Client: Which surface does this nanobody cover? The target is an Rrf2 family transcriptional regulator from Planctomycetota, possibly just one domain of it.

Target sequence: MKDIVVDLIRRDTDYAFRFMAQLTGAYSGGGRLSARVLAKDNEVSYSLACKILQKLAGAGLVESTMGPKGGFRLAKNPETIEFKQIIEAVQGPVSVNKCLMGDYQCPLKGKCPAHPKMAVLQSQINGYLKKLTLQEFISGE

Starting nanobody: QVQLQESGGGLVQAGGSLRLSCAASGSIRGADFVTWYRQAPGKQREWVATMYKSGSIVYASSVEGRFTLSRDNAKNTVYLQMNSLKPEDTAVYYCNLLWRFVLYWGQGTQVTVSS

Predicted starting complex, target first:
């Protein structure tokens, strides 16, 4: 029997955290980084970086500008950007299991003894992810 | 854990030059960025310039053309060369860097530009 380790935070979301952290560097001055620089600095393909940045932009977490001095910057203050928002933009909500997902029909609907306890665990995870901001994450506190 | 120490501040006449140093206890080649800020008394902290891991540099419009960032990886030090200084550049200058998702700050160095 092979043991399986399951990551709650997918690889693309991990890259998104790295991009967001890097973009804090010149946020106060409106500084921008191109997708190519973000990809190079984080050892990610240009194609994947663009995909991730488009998801972050679609969620209102980054802004893009076209042109020779174009690129990406944080759309709002790092103190207001929740980890939950970054995760959901890239991979969708983190769920403890399928029975807690709104679009999933659990075979044990209404009869599952674990469901109430898993719902509490899910609530705790969601609460922490909402409480942790990008600024707090990079401050080391 | 990275420790930062700024140095090179002092008193200089308008039109003069200073070079600030931000010395790190560890390798700055691994840092995602190094940033200089400044804060004058009674004012909000102002972003000055950022150097990214790739070597890309962005300057605030108020200092572009007068200030130059550089780094010496062997000495784990980032330099801010400040030319054509104005009284408006008077402030405490701080560096910070992002390394392994943690933002480290220096203690600051005073720059005073007299008219």
């Amino acid at each position: 029997m092979k043991d399986i380790v399951v990551d709650l935070i997918r690889r693309d979301t991990d890259y998104a955290f790295r991009f967001m952290a890097q973009l804090t560097g010149a946020y106060s001055g409106g500084g921008r980084l191109s997708a190519r620089v973000l990809a190079k600095d984080n050892e990610v393909s240009y194609s994947l970086a663009c995909k991730i940045l488009q998801k972050l932009a679609g969620a209102g977490l980054v802004e893009s500008t076209m042109g020779p001095k174009g690129g990406f910057r944080l759309a709002k203050n790092p103190e207001t950007i929740e980890f939950k928002q970054i995760i959901e933009a890239v991979q969708g909500p983190v769920s403890v299991n399928k029975c807690l997902m709104g679009d999933y029909q659990c075979p044990l609907k209404g009869k599952c003894p674990a469901h109430p306890k898993m719902a509490v665990l899910q609530s705790q995870i969601n609460g922490y992810l909402k409480k942790l901001t990008l600024q707090e994450f990079i401050s080391g506190e | 854990q990275v420790q930062l120490q700024e140095s090179g501040g002092g008193l200089v006449q308008a039109g003069g030059s200073l070079r600030l140093s931000c010395a790190a206890s560890g390798s700055i080649r691994g840092a995602d960025f190094v940033t200089w800020y400044r804060q004058a008394p009674g004012k909000q902290r102002e972003w000055v310039a950022t150097m990214y891991k790739s070597g890309s540099i962005v300057y605030a419009s108020s200092v572009e053309g007068r200030f130059t960032l550089s780094r010496d990886n062997a000495k784990n030090t980032v330099y801010l060369q400040m030319n054509s200084l104005k009284p408006e550049d008077t402030a405490v200058y701080y560096c910070n860097l992002l390394w392994r998702f943690v933002l480290y700050w220096g203690q600051g160095t005073q720059v005073t530009v007299s008219s």

Consultant: It covers a mostly helical patch. The target's Phe17 to Ala26 form the center, with Leu33 and Asp41 toward the nanobody's CDR2 and the hydrophobic Phe137 and Ile138 toward its CDR3. Numbering is sequential along each chain and follows no antibody scheme. All structures and binding effects here are computed predictions, with no experimental measurement behind them.

Client: In CDR2, the binder's Tyr52 lies against the target's Gln22 and Leu33 and hydrogen-bonds to the backbone of Ala26. Would you keep the Y52Q variant or drop it?

Consultant: Drop it; predicted binding suffers badly. The variant has no reliable placement on the target, so its contacts are unknown. Glutamine can form hydrogen bonds, but probably lacks the reach and flat packing surface of tyrosine.

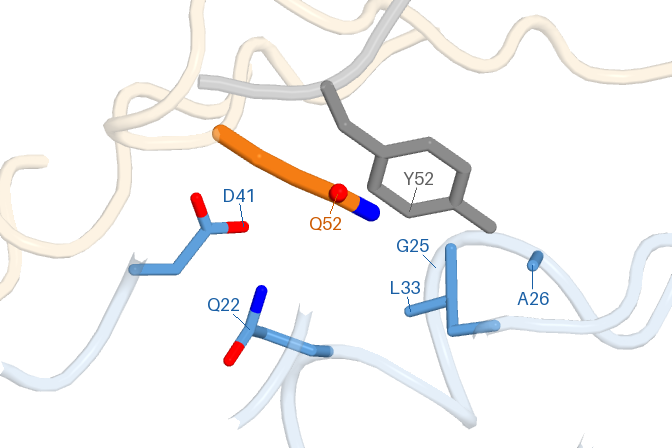
Y52Q is shown with the old side chain in gray, the new one in orange, and the target's Gln22, Ala26, Leu33 and nearby residues in blue. Here and below, any dashes link polar atoms that lie close in one sampled model; the text goes by what most predictions agree on, which may be fewer bonds.

Client: Arginine could replace that same tyrosine beside the target's Gln22, Ala26 and Leu33. Is Y52R a gain-of-affinity substitution?

Consultant: No, it sharply reduces predicted affinity, and no convincing complex emerges. Arginine has plenty of reach, but a flexible, charged chain seems a poor substitute for a rigid ring.

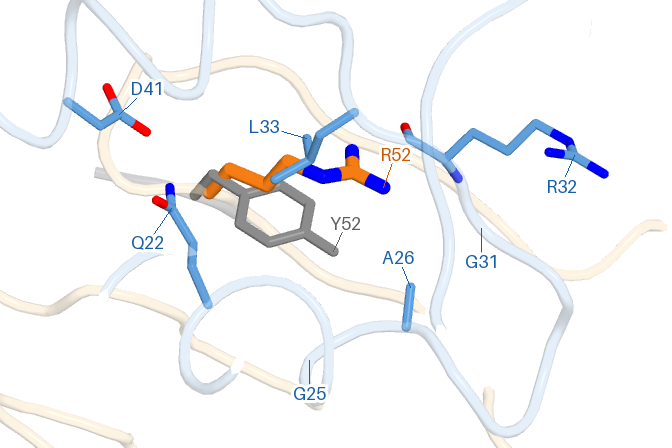
Y52R is laid onto the earlier design's pose, near the target's Gln22, Ala26, Leu33 and Asp41.

Client: The binder's Thr35, in CDR1, hydrogen-bonds to the backbone of the target's Gly25. Is T35Y harmful or helpful?

Consultant: Very harmful, according to the predictions, which leave the binding position uncertain. Glycine lets the binder come very close, so a bulky tyrosine probably cannot fit where threonine does. The starting design remains the current lead.

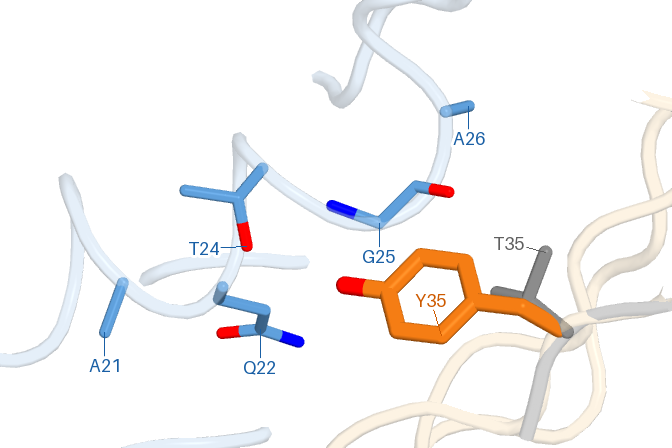
T35Y is superimposed on the earlier design's pose, beside the target's Thr24, Gly25 and Ala26.

Client: Also in CDR1, Asp32 only grazes the target's Gln22. Would you keep the D32S variant or drop it?

Consultant: Keep it; predicted binding improves. Ser32 now rests against Gln22. A small, neutral side chain may approach more easily than aspartate, whose charge is costly to remove from water. The current lead now carries D32S.

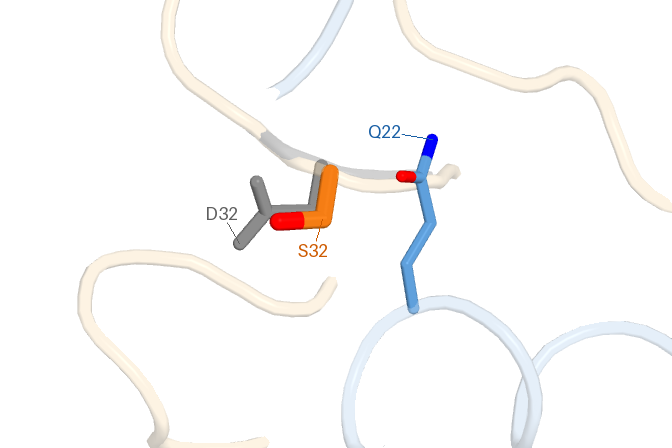
D32S is shown next to the target's Gln22.

Client: Thr50 in CDR2 sits against the target's Gly25 and hydrogen-bonds to its backbone. Is T50N a gain-of-affinity substitution?

Consultant: No, computed affinity falls far below that of the current lead, and there is no trustworthy bound structure. Asparagine is polar too, but its polar atoms lie farther out and it lacks threonine's methyl group. Such a close contact probably depends on exact shape as well as hydrogen bonding.

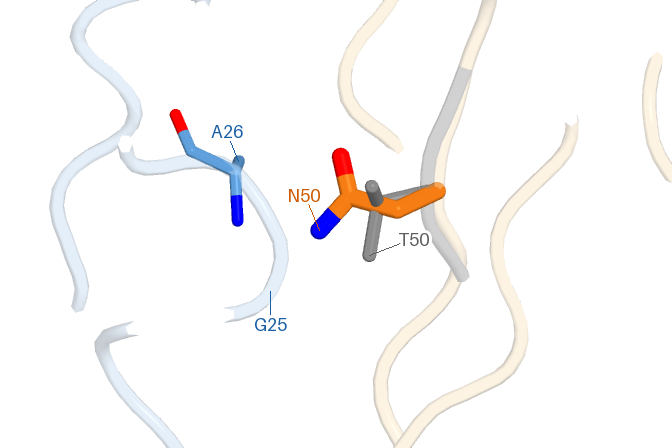
T50N is overlaid on the earlier design's pose, with the target's Gly25 and Ala26.

Client: In CDR3, Phe101 contacts the target's Phe17, Arg18, Ala21 and Phe137. Is F101L harmful or helpful?

Consultant: Helpful, apparently: modelled binding improves. Leu101 keeps Arg18 and Phe137 but gives up Phe17 and Ala21, so the contacts alone don't explain the gain. Perhaps the smaller hydrophobic side chain fits with less strain. F101L joins D32S in the current lead.

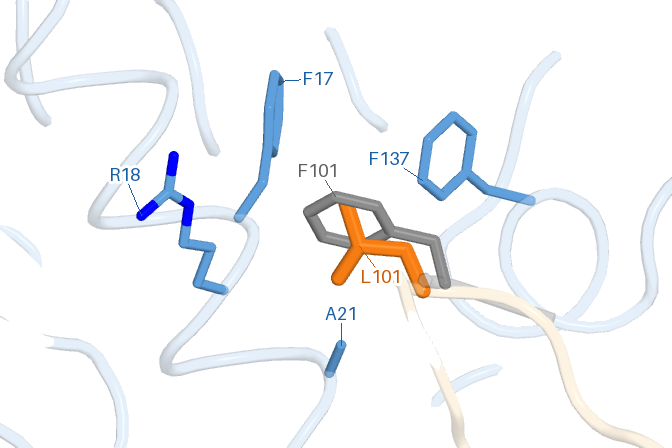
F101L is shown among the target's Phe17, Arg18, Ala21 and Phe137.

Client: In this lead, the binder's Tyr52 touches the target's Gln22, Gly25, Ala26 and Leu33, still bonding to the Ala26 backbone. Would you keep a Y52W variant?

Consultant: Drop it; expected binding suffers greatly, and the nanobody cannot be placed with confidence. Tryptophan is aromatic, but wider and without a hydroxyl. Taken with glutamine and arginine, it suggests that this site needs tyrosine's particular combination of ring size and hydrogen-bonding tip.

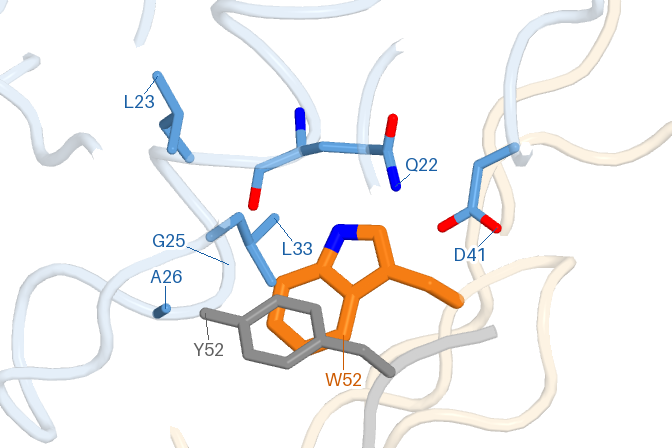
Y52W appears with the target's Gln22, Gly25, Ala26 and Leu33.

Client: The binder's Leu101 leans on the target's Arg18 and Phe137. Does L101P gain affinity?

Consultant: No, it is predicted to lose a great deal, with no dependable binding geometry. Proline reaches less far than leucine or phenylalanine and restricts the backbone, so it may both forfeit the packing and distort CDR3. Leucine stays.

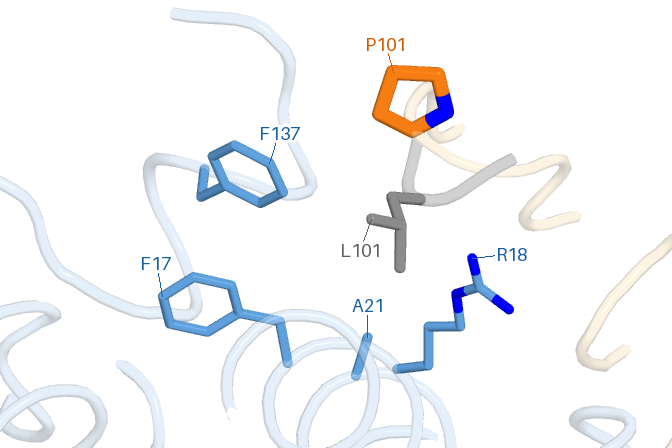
L101P is laid onto the earlier design's pose, facing the target's Phe17, Arg18, Ala21 and Phe137.

Client: The binder's Thr50 bonds to the target's Gly25 backbone and touches Gly25 and Ala26, while Leu98 in CDR3 meets the target's Ala21 and Ile138. Is T50V/L98Q harmful or helpful?

Consultant: Strongly harmful in the predictions, which give no credible complex. Valine keeps threonine's shape but removes its hydroxyl, and glutamine puts a polar amide against two nonpolar residues. Either could be responsible, and this variant cannot separate them.

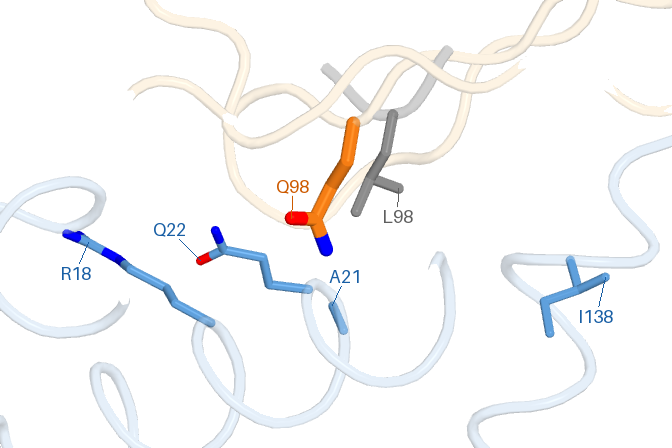
The L98Q substitution is shown with the target's Arg18, Ala21, Gln22 and Ile138.

Client: Phe33 in CDR1 covers the target's Gln22, Thr24 and Gly25, and Val58 in CDR2 touches the target's Ala26 and Gly31. Would you keep the F33L/V58Y variant or drop it?

Consultant: Drop it; computed binding is far worse, and the bound arrangement is unresolved. Leucine removes a flat face from the helix, while tyrosine may crowd the small residues beside position 58. This pair alone doesn't show which matters.

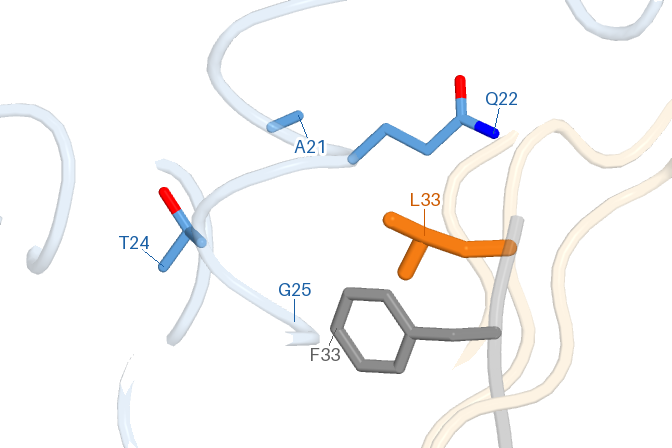
The F33L substitution of the pair is shown by the target's Ala21, Gln22, Thr24 and Gly25.

Client: Suppose only the binder's Phe33 changes, over those same target residues, Gln22, Thr24 and Gly25. Is F33L alone a gain-of-affinity substitution?

Consultant: No, it also reduces predicted affinity steeply, again without a reliable placement. F33L is therefore enough to cause a large loss, and the effect of V58Y stays unknown. A flat ring probably covers the exposed backbone at Gly25 better than branched leucine can. The same exchange is favored at position 101, so its value depends on the surface it faces.

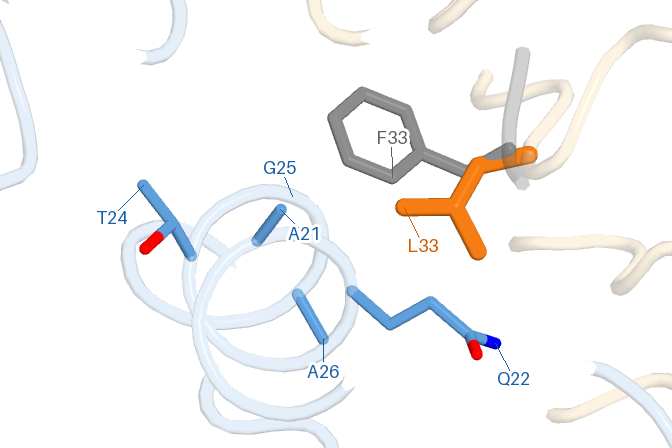
F33L alone is shown with the target's Gln22, Thr24, Gly25 and Ala26.

Client: Ser56 in CDR2 has no lasting contact with the target, and Val102 in CDR3 just brushes the target's Ile138. Is S56V/V102R harmful or helpful?

Consultant: Helpful, going by the predictions. Val56 lightly touches the target's Leu33, and Arg102 skims Ile138 and Ser139. Such faint contacts don't really explain the improvement. Valine may add a little hydrophobic contact, and arginine may suit an exposed edge, but neither can be credited separately. Both pass into the current lead.

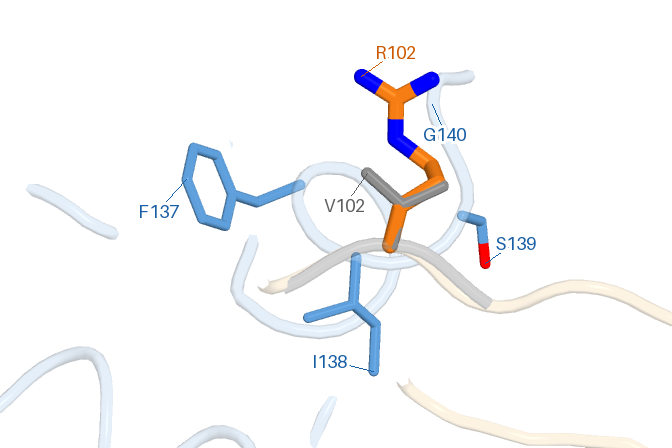
The V102R substitution is shown near the target's Phe137, Ile138, Ser139 and Gly140.

Client: The binder's Phe33 now rests on the target's Gln22 and Gly25. Would you keep the F33Y variant or drop it?

Consultant: Either way; predicted binding hardly shifts. Tyr33 retains those contacts and also touches and hydrogen-bonds to the target's Thr24. That fits the idea that the ring is what matters, while the new bond may only repay the cost of taking a hydroxyl out of water. The current lead keeps phenylalanine.

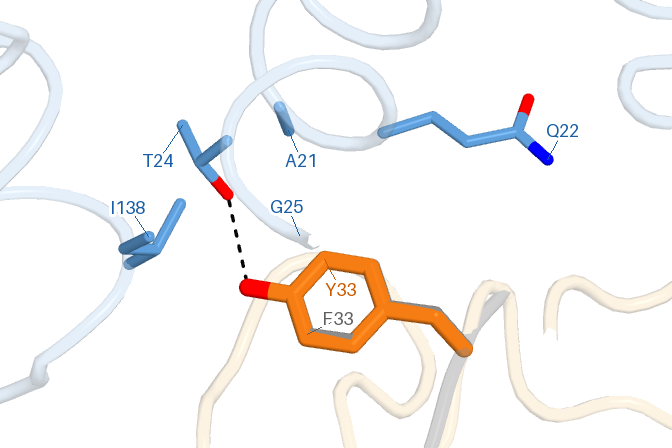
F33Y is shown alongside the target's Gln22, Thr24 and Gly25.

Client: Ser54 in CDR2 uses its own backbone to hydrogen-bond to the target's Asp41. Is S54K a gain-of-affinity substitution?

Consultant: No, modelled affinity drops greatly, and no well-defined complex results. Lysine near aspartate sounds attractive, but the existing bond depends on where the main chain sits. A larger side chain may disturb that position.

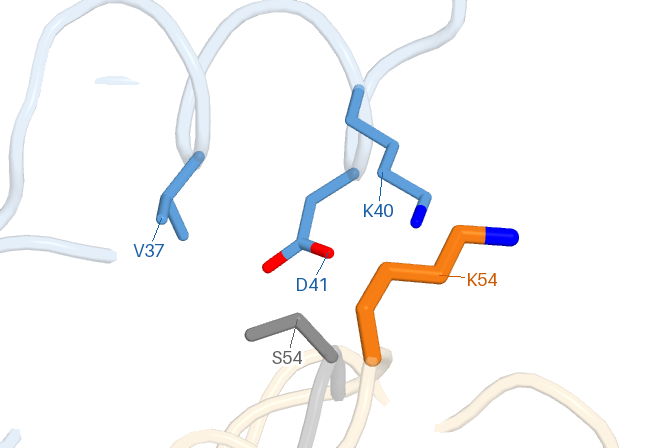
S54K is shown with the target's Val37, Lys40 and Asp41.

Client: What about isoleucine in place of that serine, whose backbone bonds to the target's Asp41? Is S54I harmful or helpful?

Consultant: Harmful, apparently, and by a large predicted margin. Ile54 presses against the target's Val37 and Asp41, but the backbone hydrogen bond is gone. As with lysine, extra bulk may displace the loop, and the added packing doesn't seem to compensate. Serine stays.

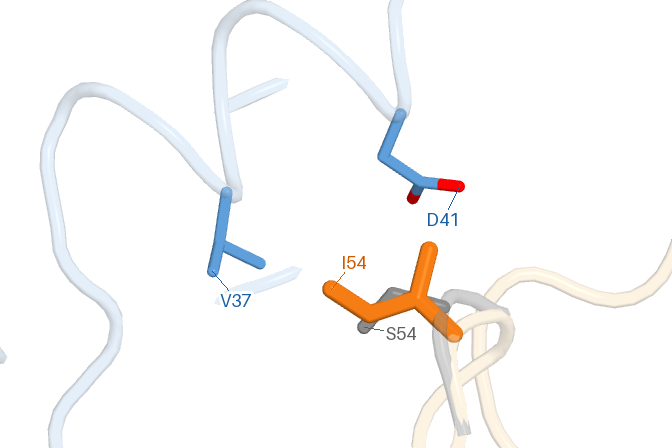
S54I is shown beside the target's Val37 and Asp41.

Client: Which design comes out best overall?

Consultant: The one carrying D32S/S56V/F101L/V102R. It is predicted to bind far better than the starting nanobody, and its interface is modelled with confidence.

Final sequence: QVQLQESGGGLVQAGGSLRLSCAASGSIRGASFVTWYRQAPGKQREWVATMYKSGVIVYASSVEGRFTLSRDNAKNTVYLQMNSLKPEDTAVYYCNLLWRLRLYWGQGTQVTVSS

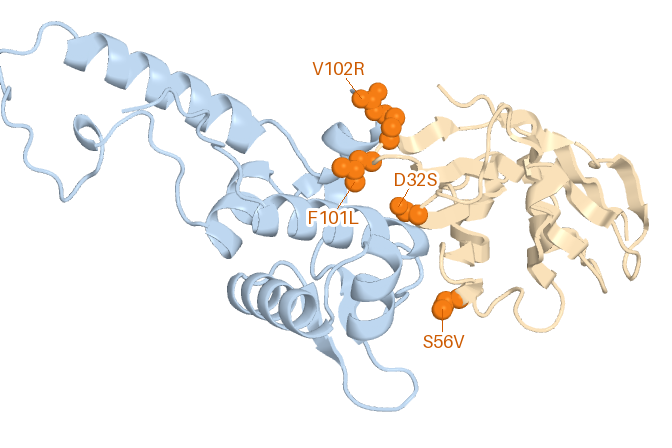
The whole final complex is shown with the target in pale blue, the binder in pale orange, and the side chains that differ from the start as orange spheres.

Client: So what does this target want from a binder?

Consultant: The predictions favor a close fit around the target's Gln22, Gly25 and Ala26. On the binder, that means a phenylalanine or tyrosine ring at 33, plus Thr50 and Tyr52 to hydrogen-bond to the target's backbone. Small serines suit positions 32 and 54, where the binder's own backbone bonds to the target's Gln22 and Asp41, respectively. The binder's Lys53 also engages Asp41, and its framework Trp47 covers the target's Ala26, Ser28 and Gly29, though no variant tests either.

In CDR3, the favored design uses leucines: Leu98 against the target's Ala21 and Ile138, Leu101 against Arg18 and Phe137, and Leu103 against Ile138, with a hydrogen bond between their backbones. Only position 101 among these is tested alone. Val56 and Arg102 are favored as a pair at the binder's rim.

The predictions argue against bulk at binder positions 35 and 54, leucine at 33, asparagine at 50, proline at 101, and glutamine, arginine or tryptophan at 52. They favor side chains that match the local shape and preserve backbone hydrogen bonds over those that simply touch more of the target.